Client: The target is an HPr domain-containing protein from Cupriavidus: MSSPHGLQGRRATRLTTTASQFECNIQLSSNDCAADAKNVSEVMRLSARAGLRLRIQASGPDESVALRVICALLTD

The starting nanobody, numbered sequentially along its chain, is: QLQLVESGGGLVQAGGSLRLSCTASGSVYTMGWFRQGPGKEREFVAYIYLGSGRTYYADSVKGRFTISRDNAKNTLYLQMNSLKSEDTAVYYCAADRDPRVVEIVWGKGTRVTVSS

The predicted pose of the binder on its target:
Amino acid sequence: MSSPHGLQGRRATRLTTTASQFECNIQLSSNDCAADAKNVSEVMRLSARAGLRLRIQASGPDESVALRVICALLTD
Amino acid sequence: QLQLVESGGGLVQAGGSLRLSCTASGSVYTMGWFRQGPGKEREFVAYIYLGSGRTYYADSVKGRFTISRDNAKNTLYLQMNSLKSEDTAVYYCAADRDPRVVEIVWGKGTRVTVSS
């Protein structure tokens, strides 16, 4: 899983814009913190607090592709 | 030890077309295309579920790019029409073998340059 520090600024906006193209619910989490991947403020807040592994969970009709796409963006 | 081999990149004028290919050496669950332009971060282009054939496109390429798969040849295609300068990038094939574990295998990339 890629570093959460890469989820600030332009990377955070790109991730949320990409996540918003999917119908499913997409959540990013690390330790006790979680963020809706479609909400840039939540994503940036998660990145600021975390320095650990990032878990991606997707639930909905396009969850499998969404998971792969988001994972690909986070891993470079 | 899945391997992906891309081909079809090259230099093309704006408004032109190219078709990219990606051949996988083994079984895959999903396949797709990503791209990375000069000085930019990698971005999603298109993806396909191999079972259902359902496709997904980034908004920036909808209506211009078409993803498809030839299951008999284990080959993924990206037909790129109405190319624009912002489509200039290295295009990467990506694949995943297992619906339960996300393990993305990447190709080495094929360069597409769109000139005006």

Consultant: None of these binders has been made or assayed; all structures and outcomes are predictions.

Client: The first candidate is Y47H/D98V. Nanobody Y47 rests against target V65, R68 and V69, and D98 makes a backbone hydrogen bond to R68. Is binding preserved?

Consultant: No, predicted binding is reduced, so the start remains the running best. No reliable pose emerges. Histidine may cover the two valines poorly, but either edit could be responsible.

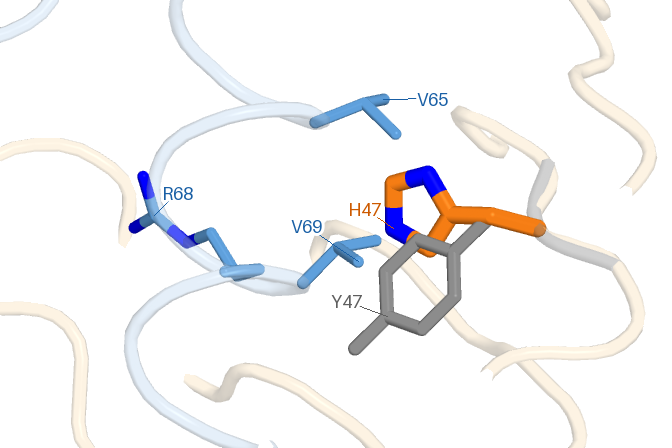
Y47H is overlaid on the earlier pose by V65, R68 and V69, with the old side chain gray, the new one orange and target residues blue. The close-ups each come from a single predicted structure, whose polar contacts are dashed; the discussion ignores those that don't recur across predictions.

Client: V102 touches L67, R68 and C71 on a target helix. Quick check on V102L: gain, loss, or wash?

Consultant: A predicted wash, so valine stays. Leucine reaches the same three residues, suggesting room for a slightly larger hydrophobic side chain but no reward for it.

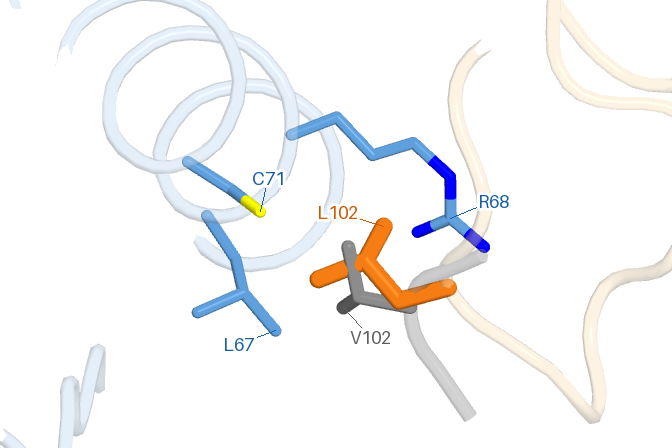
V102L is shown beside target L67, R68 and C71.

Client: T30Y/V102D changes that same valine, plus a threonine that grazes target R68. Does it sacrifice binding strength?

Consultant: Yes, predicted strength falls, and the binding geometry is uncertain. Aspartate may lose favorable contact with water beside target L67 and C71, though the added tyrosine could also interfere.

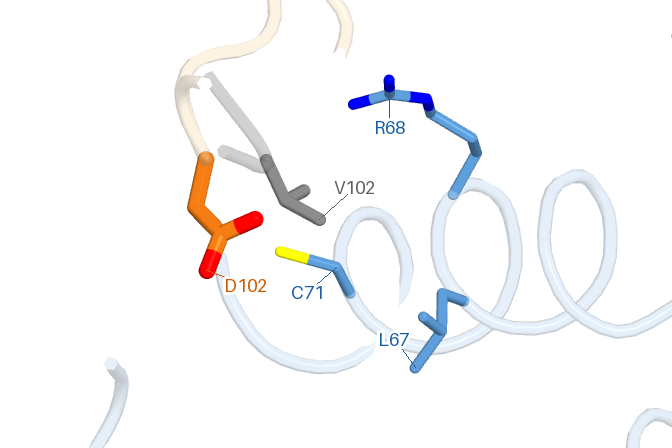
V102D appears with target L67, R68 and C71.

Client: Y29 hydrogen-bonds to target S64 and leans on R68, while Y56 lies against target D62 and V65. Is Y29W/Y56V likely to harm binding?

Consultant: Yes, harm is predicted, with no dependable pose to inspect. Tryptophan lacks tyrosine's hydroxyl and valine has less reach, so either could disrupt those contacts.

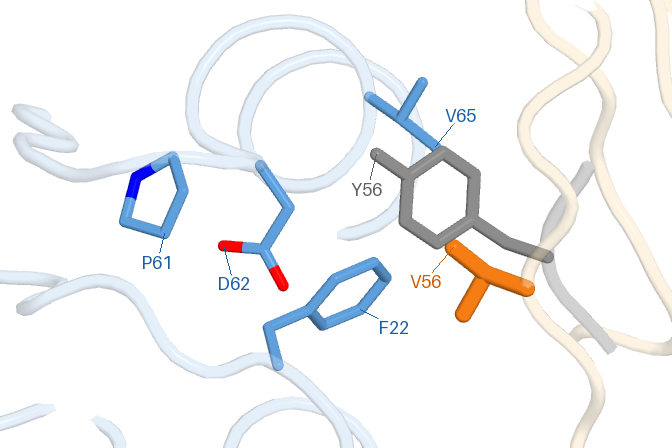
Y56V is drawn near target F22, P61, D62 and V65.

Client: Y49 sits against target S64 and V65 and hydrogen-bonds to their backbone, and D98 has its backbone bond to target R68. Does Y49N/D98Y enhance affinity over the running best?

Consultant: Yes, predicted affinity is enhanced, and both edits carry forward. N49 only brushes S64 and V65, while Y98 keeps the backbone bond, which needs no particular side chain. Y29 now also leans on target S64, and V101 gains a backbone bond to target R68. The binder may settle differently against the helix, but neither edit can be credited alone.

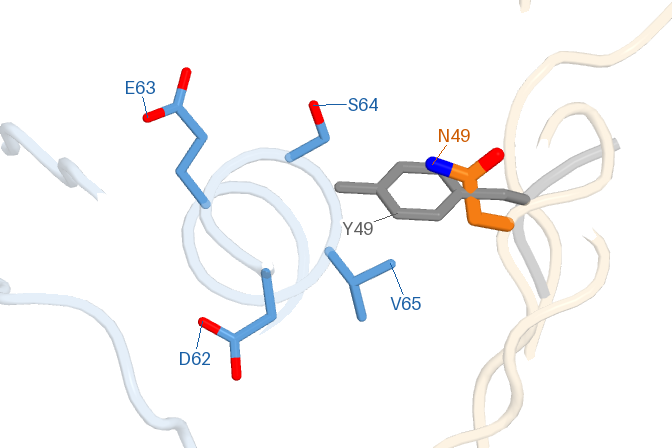
Y49N is shown with target D62, E63, S64 and V65.

Client: T55 has no lasting contact with the target. Is binding preserved with T55L?

Consultant: Preserved and improved, the prediction says, so L55 joins the running best. Leucine makes no lasting contact either, so the contacts don't explain the gain.

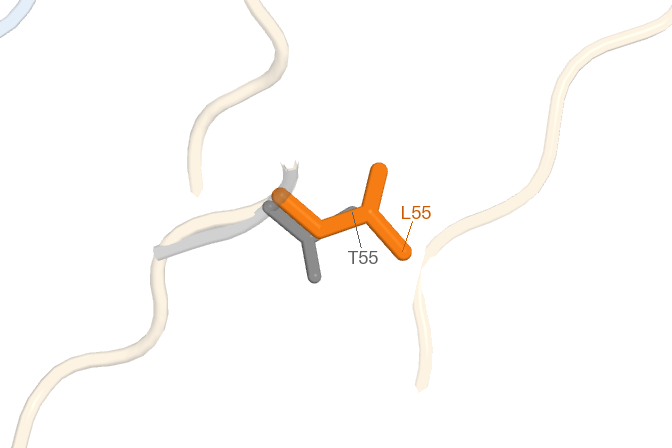
T55L is shown with no target residue close enough to draw.

Client: R54 skims target P61, and V102 currently touches target R68 and C71. Is R54Y/V102I a gain, a loss, or a wash?

Consultant: A predicted loss, so neither edit is kept. Y54 finds no steady partner, while I102 touches target L67 as well as R68 and C71. Those contacts offer no clear reason for the drop.

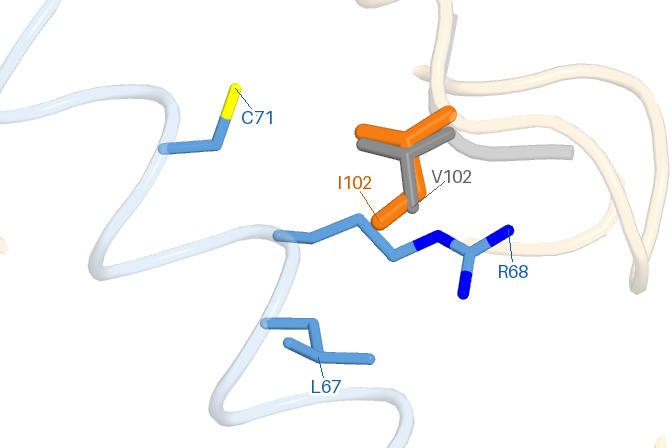
V102I appears beside target L67, R68 and C71.

Client: R54Y/Y56M again replaces the arginine near target P61, along with the tyrosine now covering target F22, D62 and V65. Does this candidate sacrifice strength?

Consultant: No, predicted strength improves, making it the running best. Y54 hydrogen-bonds to target D62 and lies against D62 and V65, while M56 touches only target F22. Y47 picks up contact with target R68, N49 bonds to target S64, and Y57 makes a backbone bond to target Q21. Y29 loses its bond to S64, and F44 its contact with F22. Plausibly, the slimmer methionine frees space for Y54, which finds no partner when 56 is tyrosine.

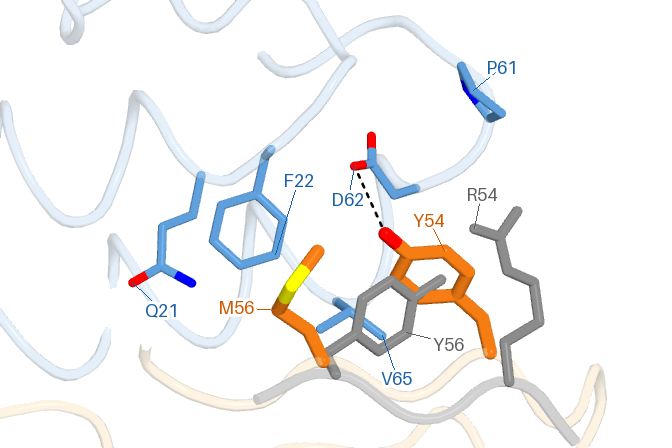
R54Y/Y56M is drawn with target Q21, F22, P61, D62 and V65.

Client: Y29 rests on target S64 and R68, and P99 has a backbone bond to R68. Is Y29K/P99G likely to be harmful?

Consultant: Yes, a large loss is predicted, with no credible pose. Lysine may be repelled by the target arginine, and glycine may loosen a binder loop that proline holds in shape.

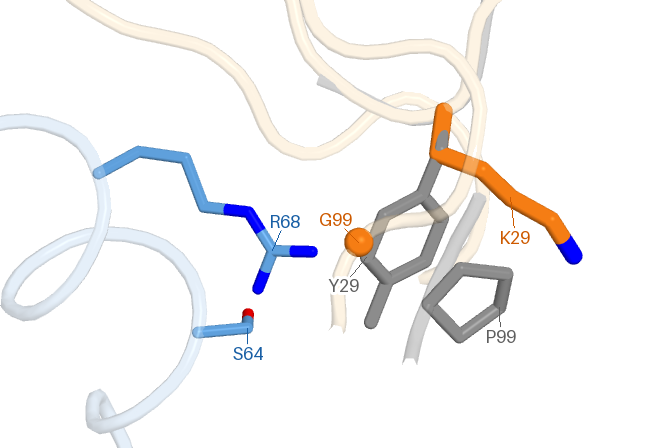
Y29K/P99G is overlaid on the earlier pose near target S64 and R68.

Client: Y29S/Y47F shortens that same tyrosine and removes the hydroxyl from the one on target V65, R68 and V69. Is affinity enhanced over the running best?

Consultant: No, computed affinity is diminished. F47 keeps all three contacts, but S29 no longer holds the target, and N49 loses its bond to target S64. That points toward the missing ring at 29, without isolating it.

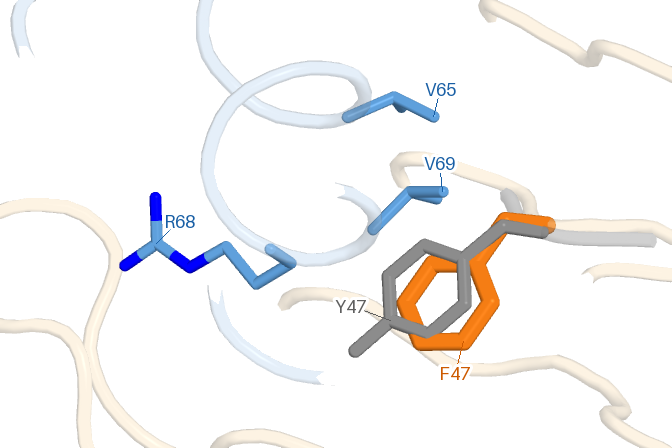
Y47F is shown against target V65, R68 and V69.

Client: D96 forms a salt bridge with target R68, and V102 meets target L67, R68 and C71. Is binding preserved in D96E/V102K?

Consultant: No, predicted binding is greatly reduced, and the pose is unresolved. Glutamate keeps the charge but may be too long for the bridge, while lysine brings a positive charge to a partly nonpolar patch beside R68.

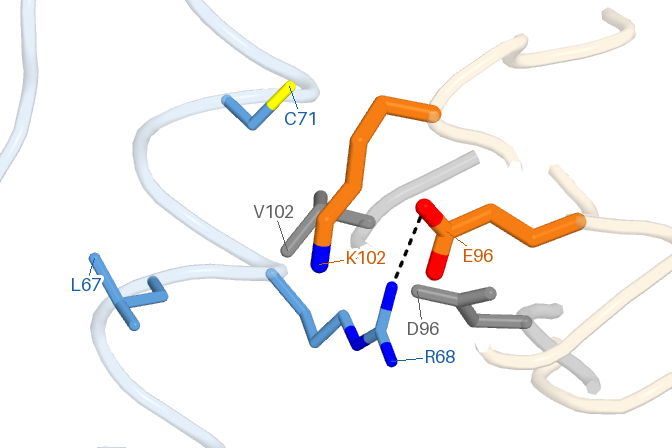
D96E/V102K appears with target L67, R68 and C71.

Client: Y54V/D96N changes the tyrosine on target D62 and V65 and the aspartate paired with target R68. Gain, loss, or wash?

Consultant: A large predicted loss, without a trustworthy pose. Valine cannot supply tyrosine's side-chain hydrogen bond, and neutral asparagine cannot form a salt bridge, so both edits may contribute.

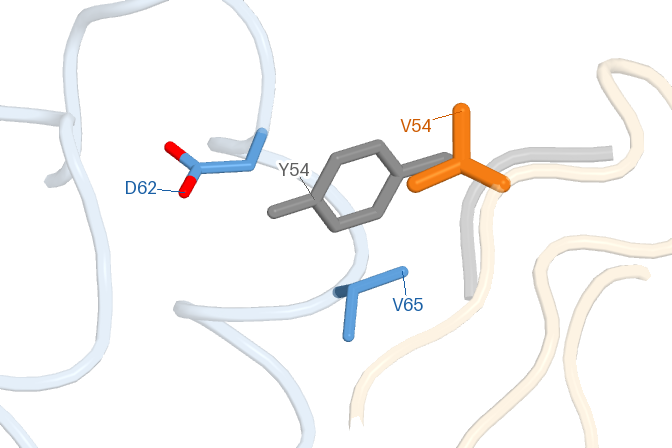
Y54V is overlaid on the earlier pose beside target D62 and V65.

Client: Y47 covers target V65, R68 and V69, and P99 has its backbone bond to R68. Does Y47M/P99T sacrifice binding strength?

Consultant: No, predicted strength is preserved, though the running best stays unchanged. M47 keeps the same partners, while T99 only grazes R68. Y29 bonds to target S64 in place of N49, and R42 leaves target D76. Hydrophobic coverage at 47 may matter more than an aromatic ring.

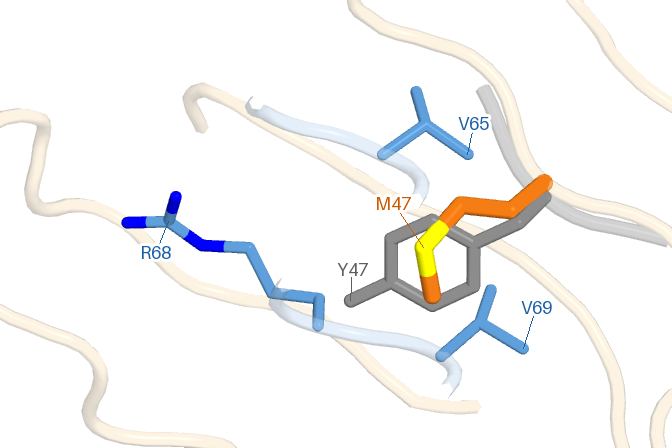
Y47M is drawn beside target V65, R68 and V69.

Client: Y54H/D96W replaces the hydrogen-bond partner of target D62 and the salt-bridge partner of target R68. Is that likely to hurt?

Consultant: Yes, predicted binding is far worse. H54 merely brushes target V65, and W96 lies against R68 with no salt bridge. Nanobody G39 and E43 gain contacts with target R10 and R14, but Y29 and N49 lose theirs with target S64, and F44 with target T18. Bulk apparently cannot replace the two polar pairings.

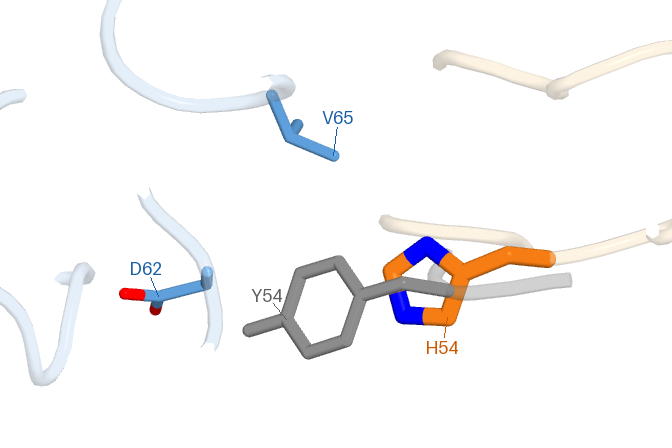
Y54H is shown with target D62 and V65.

Client: D96K alone reverses the charge facing target R68. Does it show enhanced affinity over the running best?

Consultant: No, predicted affinity is sharply diminished, and no convincing pose remains. This single edit shows that position 96 matters, most likely because attraction to the arginine becomes repulsion.

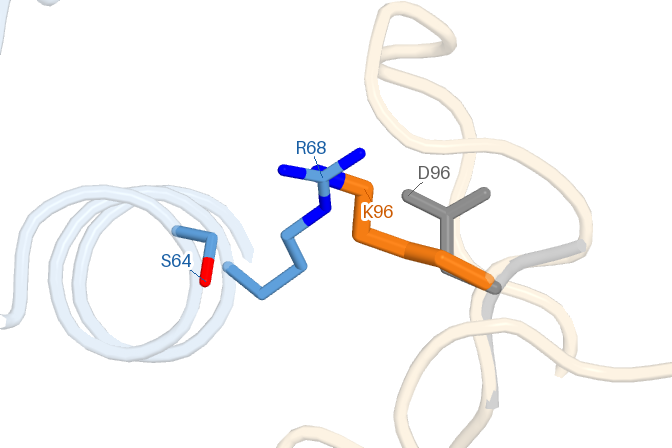
D96K is overlaid on the earlier pose near target S64 and R68.

Client: Y47 spans target V65, R68 and V69, and I104 also presses on R68. Is binding preserved with Y47Q/I104E?

Consultant: No, it drops steeply in the prediction, leaving no reliable pose. Glutamate might seem a good match for arginine, but both edits put polar groups where nonpolar surface probably helps cover the helix.

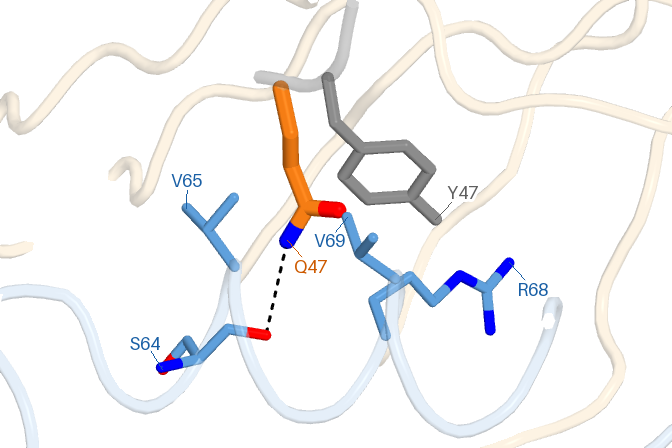
Y47Q appears with target S64, V65, R68 and V69.

Client: L50 has no steady target partner, and M56 touches target F22. How about L50V/M56Y: gain, loss, or wash?

Consultant: A computed loss. V50 also lacks a partner. The restored Y56 covers target F22, D62 and V65, but Y54 loses its hold on D62. Y29 replaces N49 in bonding to target S64, and R42 gains a backbone bond to target R14. The tyrosines at 54 and 56 seem to compete for one patch, though L50V may contribute.

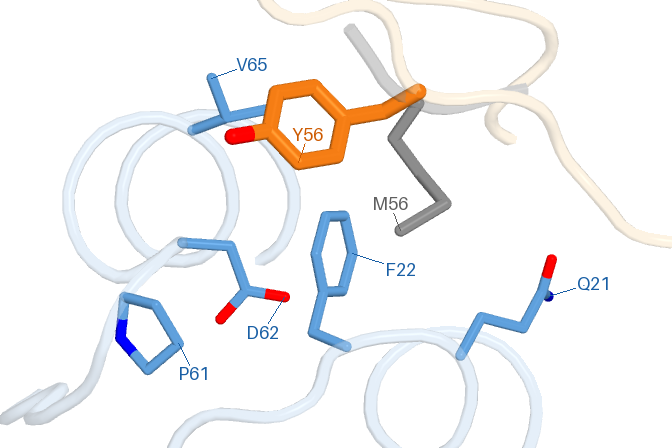
M56Y is drawn with target Q21, F22, P61, D62 and V65.

Client: N49 hydrogen-bonds to target S64, and P99 makes a backbone bond to target R68. Does N49Q/P99E give up strength?

Consultant: No, expected strength is about the same, and neither edit is kept. Q49 only skims target S64 and V65, while E99 retains the backbone bond. Y29 bonds to S64 and E43 touches target R14, but V101 loses its bond to R68. These exchanges may cancel out.

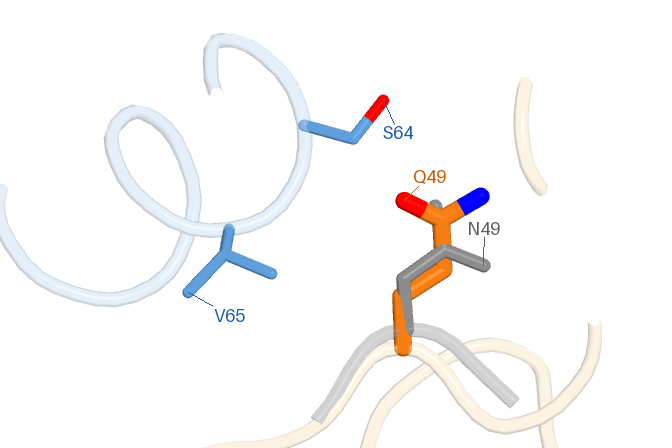
N49Q is shown beside target S64 and V65.

Client: T30 lightly touches target R68, while Y54 bonds to target D62 and covers V65. Is T30Y/Y54R likely to be harmful?

Consultant: Yes, it is predicted to weaken binding. Y30 lies against target S64 and R68 and hydrogen-bonds to R68, but Y29 loses both partners. R54 keeps V65, which M56 now also touches, yet misses D62, and Y57 loses its bond to target Q21. Y30 may simply displace its neighbor, doing little to offset those losses.

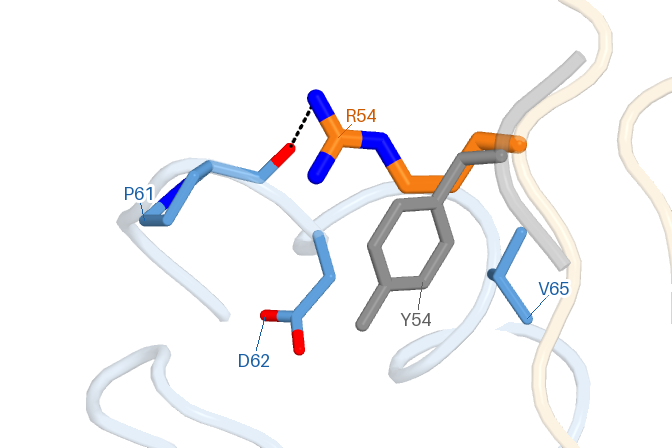
Y54R appears with target P61, D62 and V65.

Client: Which design is best overall?

Consultant: The one carrying Y49N/R54Y/T55L/Y56M/D98Y. It is predicted to bind far better than the start, with moderate confidence in the interface. Its sequence is: QLQLVESGGGLVQAGGSLRLSCTASGSVYTMGWFRQGPGKEREFVAYINLGSGYLMYADSVKGRFTISRDNAKNTLYLQMNSLKSEDTAVYYCAADRYPRVVEIVWGKGTRVTVSS

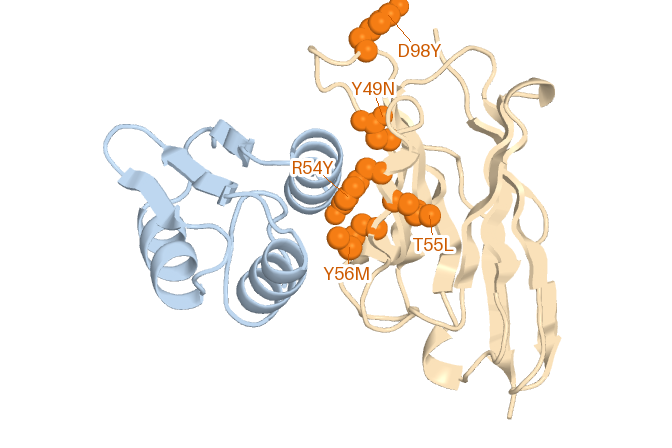
The final complex has the target in pale blue, the binder in pale orange and the side chains that differ from the start as orange spheres.

Client: What does this target want from a binder?

Consultant: The predictions favor surrounding target R68 with a salt bridge from D96, backbone bonds from binder positions 98, 99 and 101, and packing from Y29 and I104. Along that helix they favor hydrophobic side chains: tyrosine or perhaps methionine at 47, and valine or leucine at 102. At target D62 they favor a hydrogen-bonding tyrosine at 54, with a slimmer methionine at 56 against target F22. Leucine at 55 helps for reasons unknown. Binder F34, F44 and W106 add aromatic contacts, E41 pairs with target R11, and D59 bonds to target Q21, though no candidate tests these.

The clearest thing to avoid is positive charge at 96. Paired edits also argue against other replacements for D96, charges at 102 or 104, histidine or glutamine at 47, giving up Y29 or Y54, and having tyrosines at both 54 and 56.